# Mutating a helical minibinder against a Gordonia anti-sigma factor

This site on a Gordonia anti-sigma factor posed a mixed chemical problem. Its helices placed small and hydrophobic side chains among charged ones, then gave way to a proline-rich loop. A binder had to cover the nonpolar surface without stranding polar groups. All complexes described here were modelled, and the outcomes were predicted from them rather than measured.

Target: MNPLPEPPYSADLLADYDAGVLSPEVSAHLRSHLNDDARAQRILAALAATRAELASTPPPLQEVPAAVAERLQHLVEGLGNTSA

Starting 94-residue binder: GRLRRGLRRRKRLVDELIERLERADEDRDEELAQALYNRRLLDWMERIMDRLEARLEERGEGTPEIREEAAIATAIIFRPRLRRIDRFIERVRQ

Structure prediction before any mutation:
């Protein structure tokens, strides 16, 4: 009853398909059509490559609190050094 | 591309907030800490983009179409983090 997605499939839709969060009906629809859609296949591959890169490159450590403490000391020293 | 411009725009906005927060009273230290962390997170995202582009170049897959598709996929994966940064920016500017 609800319209199924039509090509060209958005990258957002493809990301949801890959994450497994779409309804079974929509997922089966995409699965049956992706074999003939080179662009969709490339986007799915790019999503996988990006996820792999994130897994191999950890985000910045939570050393920001220590760096903030050092920066706040510099800020306080800078305020004390101003001509005001 | 668009993703890089979006990251650089956010870096500029966060840098402006850091400057303002450094001039504020000490009771905004938590906001300053978050801004500094978000700034490093934006640098990290750009490094991820650089590595992905380098891999495409190494494989000879750097056509404009493939680069655009890769940029779109990367933007989608970054989006939850970018949305959190955008909410932070909006909150602190208020």
């Amino acid at each position: 009853m609800n319209p199924l997605p039509e090509p060209p499939y958005s990258a957002d839709l493809l990301a949801d398909y890959d994450a497994g969060v779409l309804s079974p009906e929509v997922s089966a629809h995409l699965r049956s059509h992706l074999n003939d859609d080179a662009r969709a296949q490339r986007i799915l591959a790019a999503l996988a490559a990006t996820r792999a890169e994130l897994a191999s490159t950890p985000p910045p450590l939570q050393e920001v609190p220590a760096a903030v403490a050092e920066r706040l000391q510099h800020l306080v020293e800078g305020l004390g050094n101003t001509s005001a | 591309g668009r993703l890089r411009r979006g990251l650089r725009r956010r870096k500029r906005l966060v840098d402006e907030l850091i400057e303002r927060l450094e001039r504020a009273d000490e009771d905004r230290d938590e906001e300053l800490a978050q801004a500094l962390y978000n700034r490093r997170l934006l640098d990290w995202m750009e490094r991820i983009m650089d590595r992905l582009e380098a891999r495409l170049e190494e494989r000879g897959e750097g056509t404009p179409e493939i680069r655009e598709e890769a940029a779109i996929a990367t933007a989608i994966i970054f989006r939850p983090r970018l949305r959190r940064i955008d909410r932070f920016i909006e909150r602190v500017r208020q």

The binder faced the site with helices 2 and 3. Each round was compared with the parent, the best design up to that point, and only improvements were carried forward. Residues belong to the binder unless marked as the target's.

## Round 1: R51K and R55H

My guess from the prediction was that R51K with R55H greatly weakened binding. Both helix 2 arginines had formed salt bridges with target E53. Lysine reaches less far and histidine is mostly neutral, but the variant could not be placed reliably, so broken bridges were only an inference.

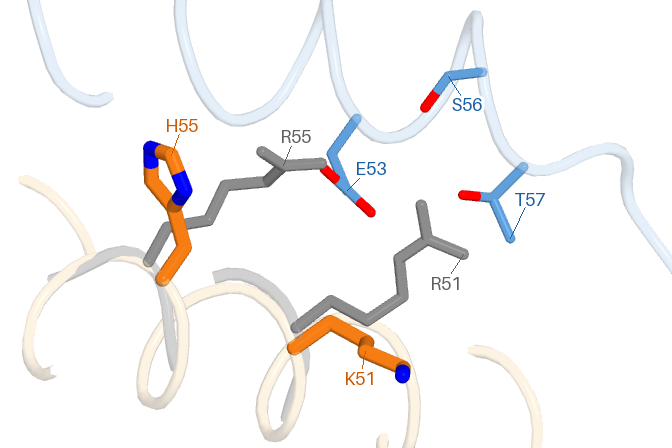
R51K and R55H overlaid on the parent's pose, with old side chains gray, new ones orange, and target E53, S56 and T57 blue. Throughout, dashed lines are the polar contacts of just the one model drawn; the text counts only contacts that most of the models share.

## Round 2: E22S and R47E

The predicted grip of the E22S, R47E variant tightened, and it became the parent. Position 22 on helix 1 stayed off the target, while E47 on helix 2 gained only a glancing contact with target T57. The contacts left the gain unexplained.

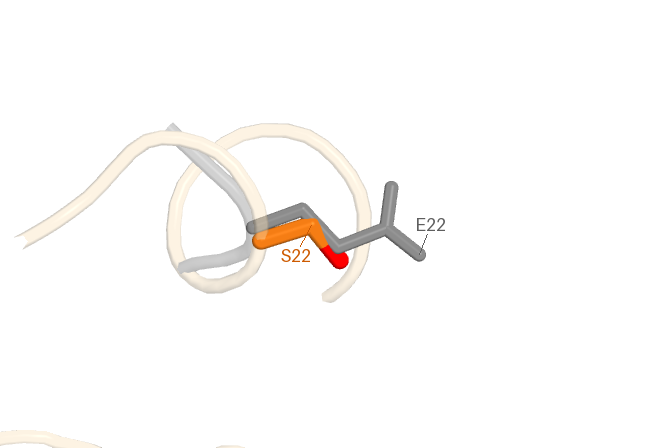
E22S, with the old binder overlaid on the new pose and no target residue nearby.

## Round 3: L36R and E57I

Computed binding after L36R and E57I was better than the parent's, so both helix 2 mutations were kept. R36 gave up leucine's packing against target P65, and position 57 had no lasting contact either way. Nothing at the interface clearly accounted for the improvement.

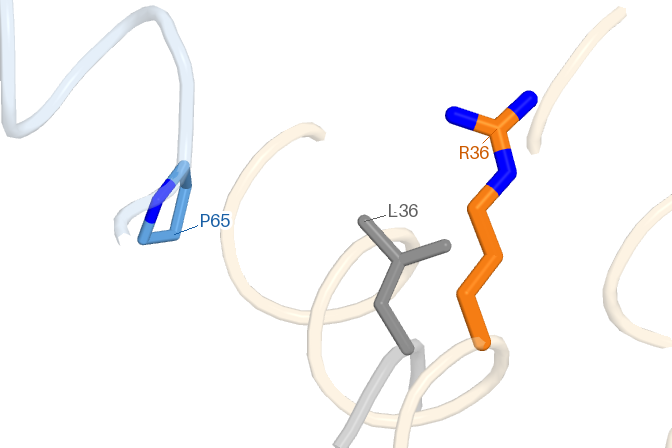
L36R beside target P65.

## Round 4: Y37L and L52S

My reading of the model was that Y37L with L52S weakened binding. On helix 2, Y37 had lain along target P60, L61 and Q62 and hydrogen-bonded to the loop backbone, whereas leucine reached only target Q62. Serine merely grazed target A49, T50 and E53, which L52 had covered. Either loss could have mattered.

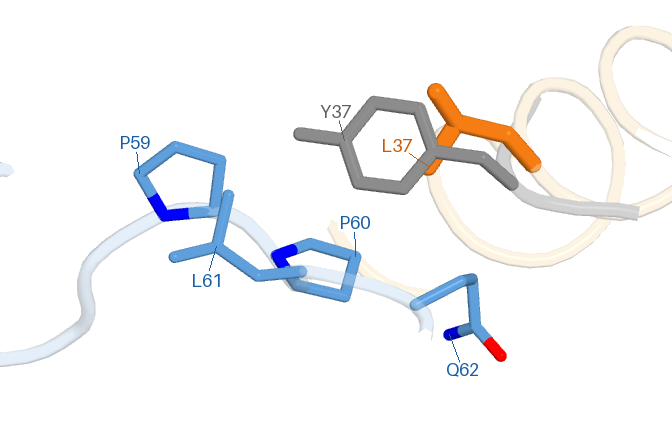
Y37L beside target P59, P60, L61 and Q62.

## Round 5: A33W and E65Y

The modelled grip of the A33W, E65Y variant loosened. W33 on helix 2 kept contact with target P65 and added target E63. On helix 3, Y65 replaced a salt bridge to target R42 with packing, and polar links from R51 and T74 also disappeared. Those losses may have outweighed the added surface.

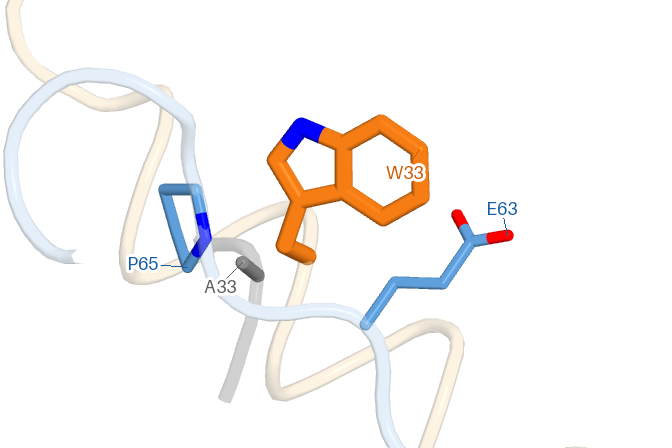
A33W beside target E63 and P65.

## Round 6: D29L and A73G

Predicted binding after D29L and A73G was far worse than the parent's. Position 29 on helix 2 lost only a faint contact with target A66. A73 had nestled against target A46 and L47, which glycine hardly reached. Removing that methyl plausibly cost both packing and helix 3 stability, though the mutation was not tested alone.

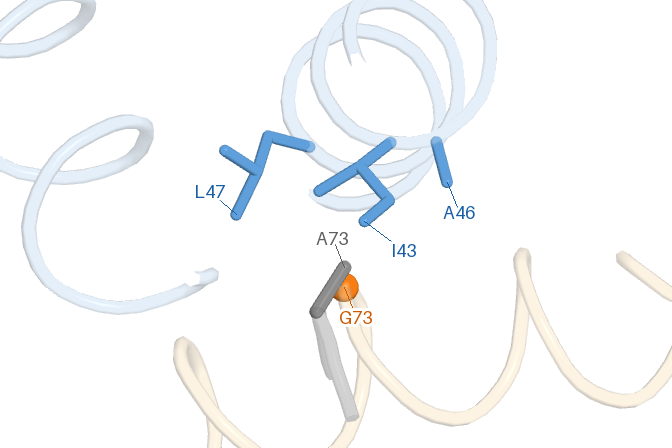
A73G beside target I43, A46 and L47.

## Round 7: A33S and F78E

I took the prediction to mean that A33S with F78E sharply weakened binding. A33 had rested on target P65, and F78 on helix 3 had brushed target L54. A carboxylate beside that leucine was a plausible culprit, but no dependable model of the complex emerged to show it.

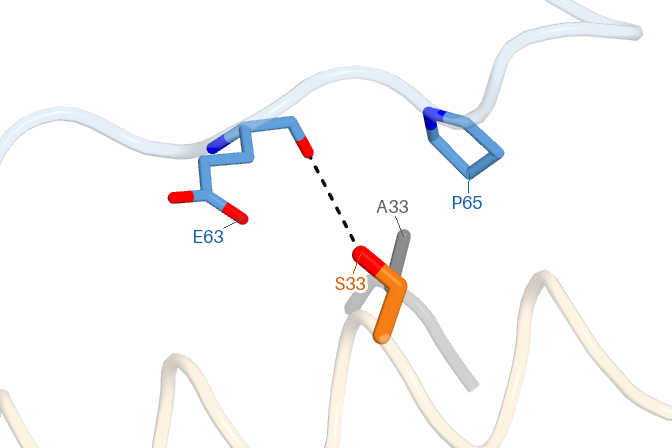
A33S with target E63 and P65.

## Round 8: M49V and A70Q

The computed grip of the M49V, A70Q variant tightened, making it the new parent. Position 49 on helix 2 stayed out of contact. On helix 3, A70 had scarcely reached target A46, whereas glutamine packed against it and hydrogen-bonded to both its backbone and target T50. That longer, polar reach was the likelier explanation, although M49V could have contributed.

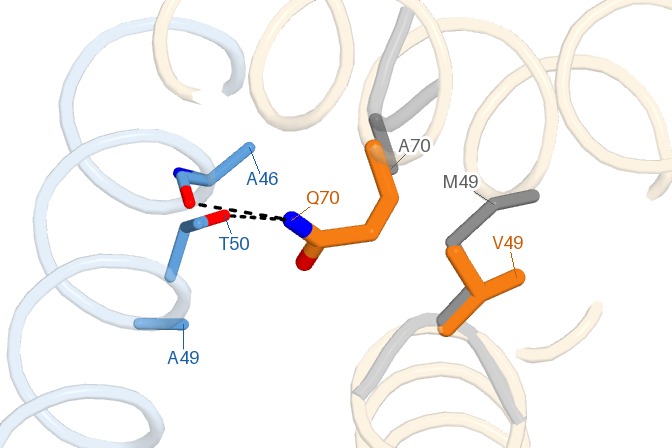
A70Q and M49V with target A46, A49 and T50.

## Round 9: Q34V and I48F

My guess from the model was that Q34V with I48F left binding about unchanged. On helix 2, valine dropped the hydrogen bond to target Q62. F48 kept isoleucine's contacts with target E53 and L54 while trading target T57 for T50, suggesting room for another hydrophobic shape.

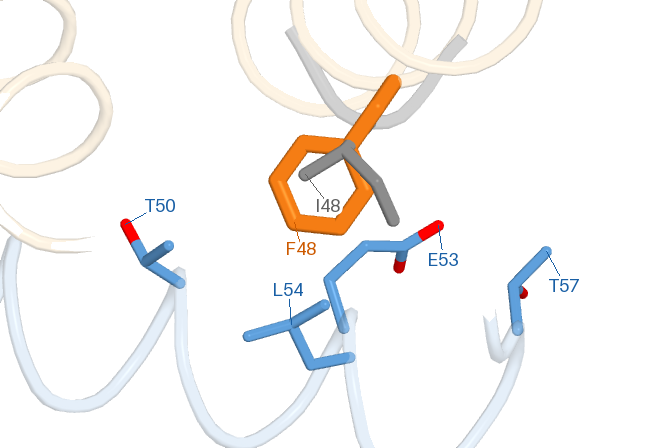
I48F beside target T50, E53, L54 and T57.

## Round 10: T63S and R84G

The predicted grip of the T63S, R84G variant neither tightened nor loosened appreciably. Loop position 63 and helix 3 position 84 had no persistent target contact before or after.

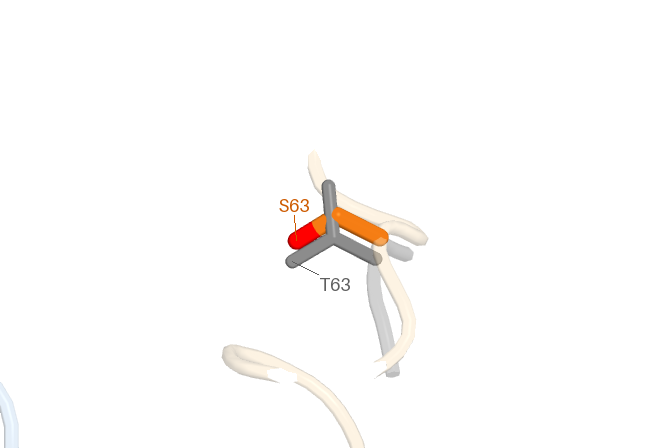
T63S, with no target residue close enough to draw.

## Round 11: L17M and E69I

Modelled binding after L17M and E69I was on par with the parent's. Position 17 on helix 1 remained outside the interface. I69 on helix 3 still packed against target R42 and I43, but the salt bridges from positions 65 and 69 to that arginine vanished. Packing apparently sufficed here.

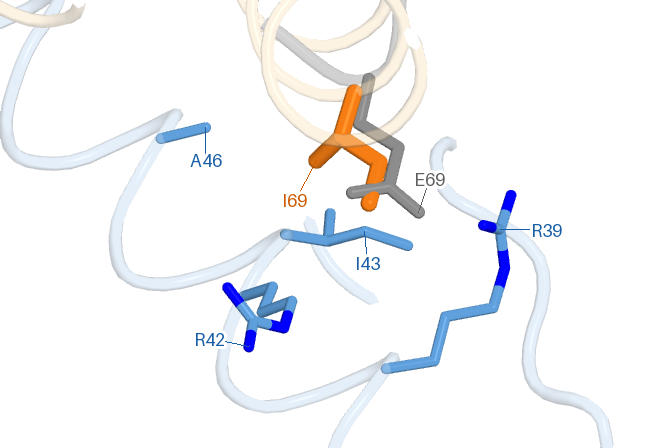
E69I beside target R39, R42, I43 and A46.

## Round 12: V14I and T74I

I read the prediction for V14I with T74I as essentially unchanged binding. Position 14 on helix 1 stayed clear of the target. I74 on helix 3 lost threonine's hydrogen bond to target T50 but kept the packing, so a compact, branched side chain seemed enough.

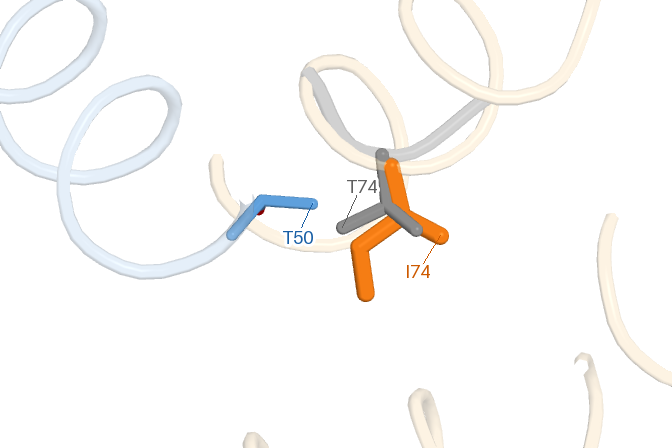
T74I beside target T50.

## Round 13: I48Q and L52Y

The computed grip of the I48Q, L52Y variant loosened drastically. Glutamine abandoned isoleucine's packing against target E53 and L54, and tyrosine lost leucine's contact with target A49. Q70 and T74 also lost hydrogen bonds. Added polarity and bulk probably disrupted the fit along the target helix.

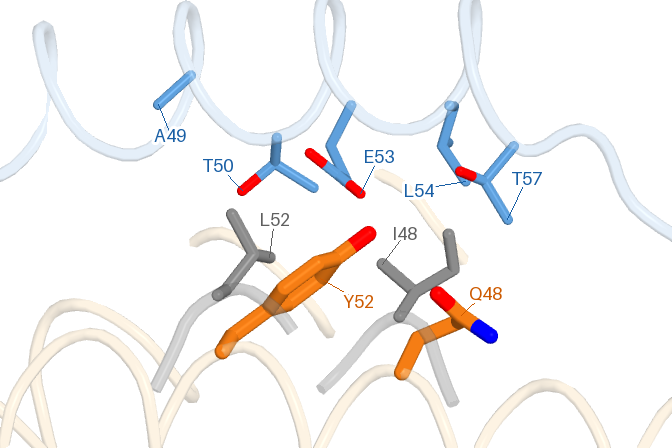
L52Y and I48Q with target A49, T50, E53, L54 and T57.

## Round 14: E30Y and E47Q

Predicted binding after E30Y and E47Q roughly matched the parent's. Position 30 on helix 2 exchanged a light touch on target P65 for packing against target V68, while position 47 still skimmed target T57. Both contacts looked peripheral.

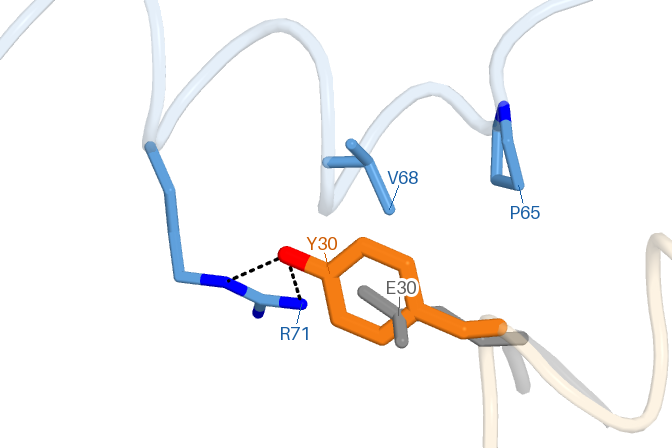
E30Y beside target P65, V68 and R71.

## Round 15: A33V and Y37M

My guess from the computation was that A33V with Y37M left binding much the same. Position 33, out of contact in this parent, now grazed target E63 and P65. Methionine lost tyrosine's backbone hydrogen bond but still spanned target P60, L61 and Q62, suggesting that coverage mattered more.

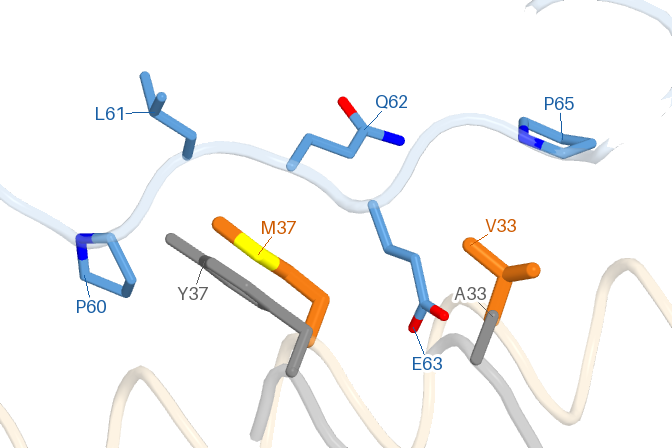
Y37M and A33V with target P60, L61, Q62, E63 and P65.

## Round 16: E69V and T74Y

The modelled grip of the E69V, T74Y variant loosened greatly. V69 lost its salt bridge but retained packing against target R42 and I43, as the tolerated isoleucine had. Y74 lost the hydrogen bond and most contact with target T50. I suspected the bulky ring, without being able to clear valine.

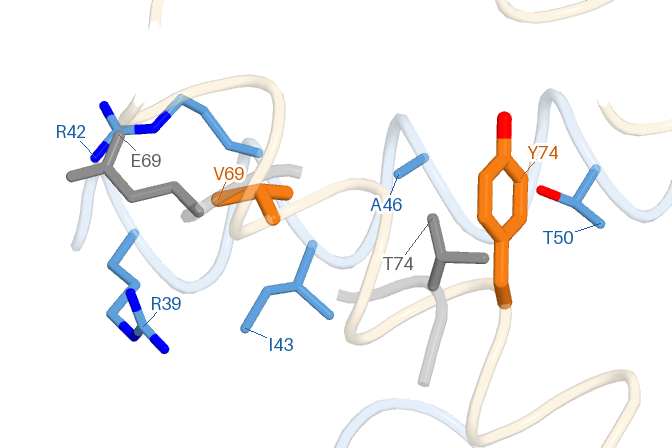
E69V and T74Y with target R39, R42, I43, A46 and T50.

## Round 17: L52W and F78V

Computed binding after L52W and F78V fell far below the parent's. Of leucine's contacts, tryptophan retained only a faint one with target E53. Valine lost the packing that F78 made against target L54 in this parent, and R51's salt bridge also went. One side chain may have been too large and the other too small.

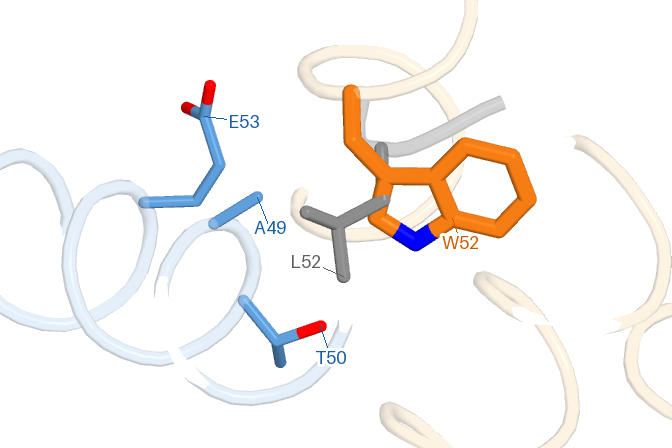
L52W beside target A49, T50 and E53.

## Round 18: R51I and L52F

My reading was that R51I with L52F severely weakened predicted binding. Isoleucine still touched target E53 but could supply neither arginine's salt bridge to it nor the hydrogen bond to target T57. F52 kept leucine's partners, which pointed toward the lost arginine, although the ring might also have disturbed the fit.

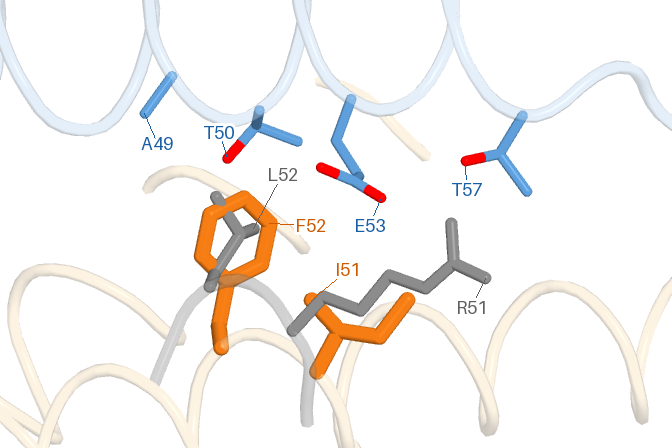
L52F and R51I with target A49, T50, E53 and T57.

## Round 19: I72E and L82F

The predicted grip of the I72E, L82F variant stayed about level. On helix 3, E72 settled against target A11, which isoleucine had only brushed, and position 82 remained off the target. The added contact brought no evident benefit.

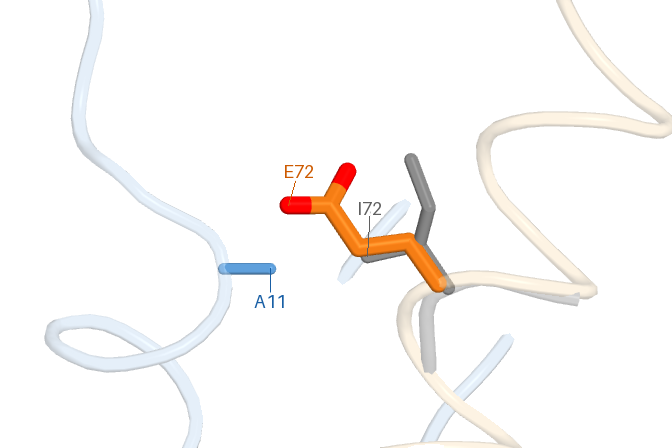
I72E beside target A11.

## The best design and what the predictions favored

The round 8 design ranked highest, with predicted binding far better than the start's and a confidently modelled interface. It carried E22S, L36R, R47E, M49V, E57I and A70Q.

Final sequence: GRLRRGLRRRKRLVDELIERLSRADEDRDEELAQARYNRRLLDWMEEIVDRLEARLIERGEGTPEIREEQAIATAIIFRPRLRRIDRFIERVRQ

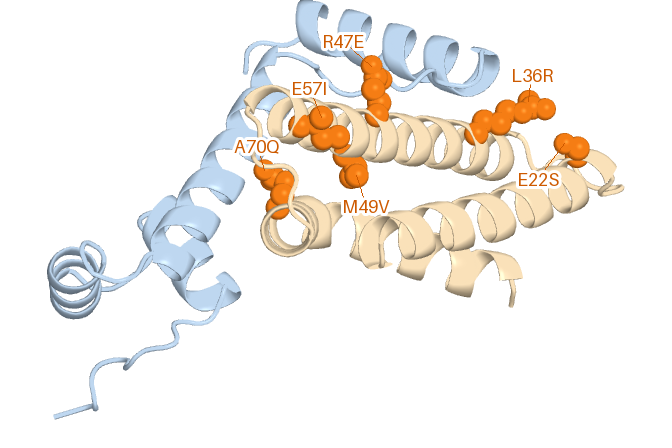
The final complex, with the target pale blue, the binder pale orange and side chains changed from the start as orange spheres.

Because mutations came in pairs, preferences at single positions remained inferences. Along the target helix, the predictions favored closely fitted nonpolar side chains: isoleucine or phenylalanine at 48, leucine at 52, alanine at 73 and phenylalanine at 78. Beside these they favored glutamine at 70, threonine or isoleucine at 74, and arginines at 51 and 55 facing target E53. Position 69 accepted glutamate or isoleucine.

At the proline-rich loop, they favored tyrosine or methionine at 37. R40, L41 and W44 also held that loop, while I76, I77 and R79 met the target's helices, but none of these was varied.

The predictions argued against pairs that put serine or an aromatic at 52, glutamine at 48, glycine at 73 or tyrosine at 65 or 74, and against those that removed the ring of F78 or the arginines facing target E53.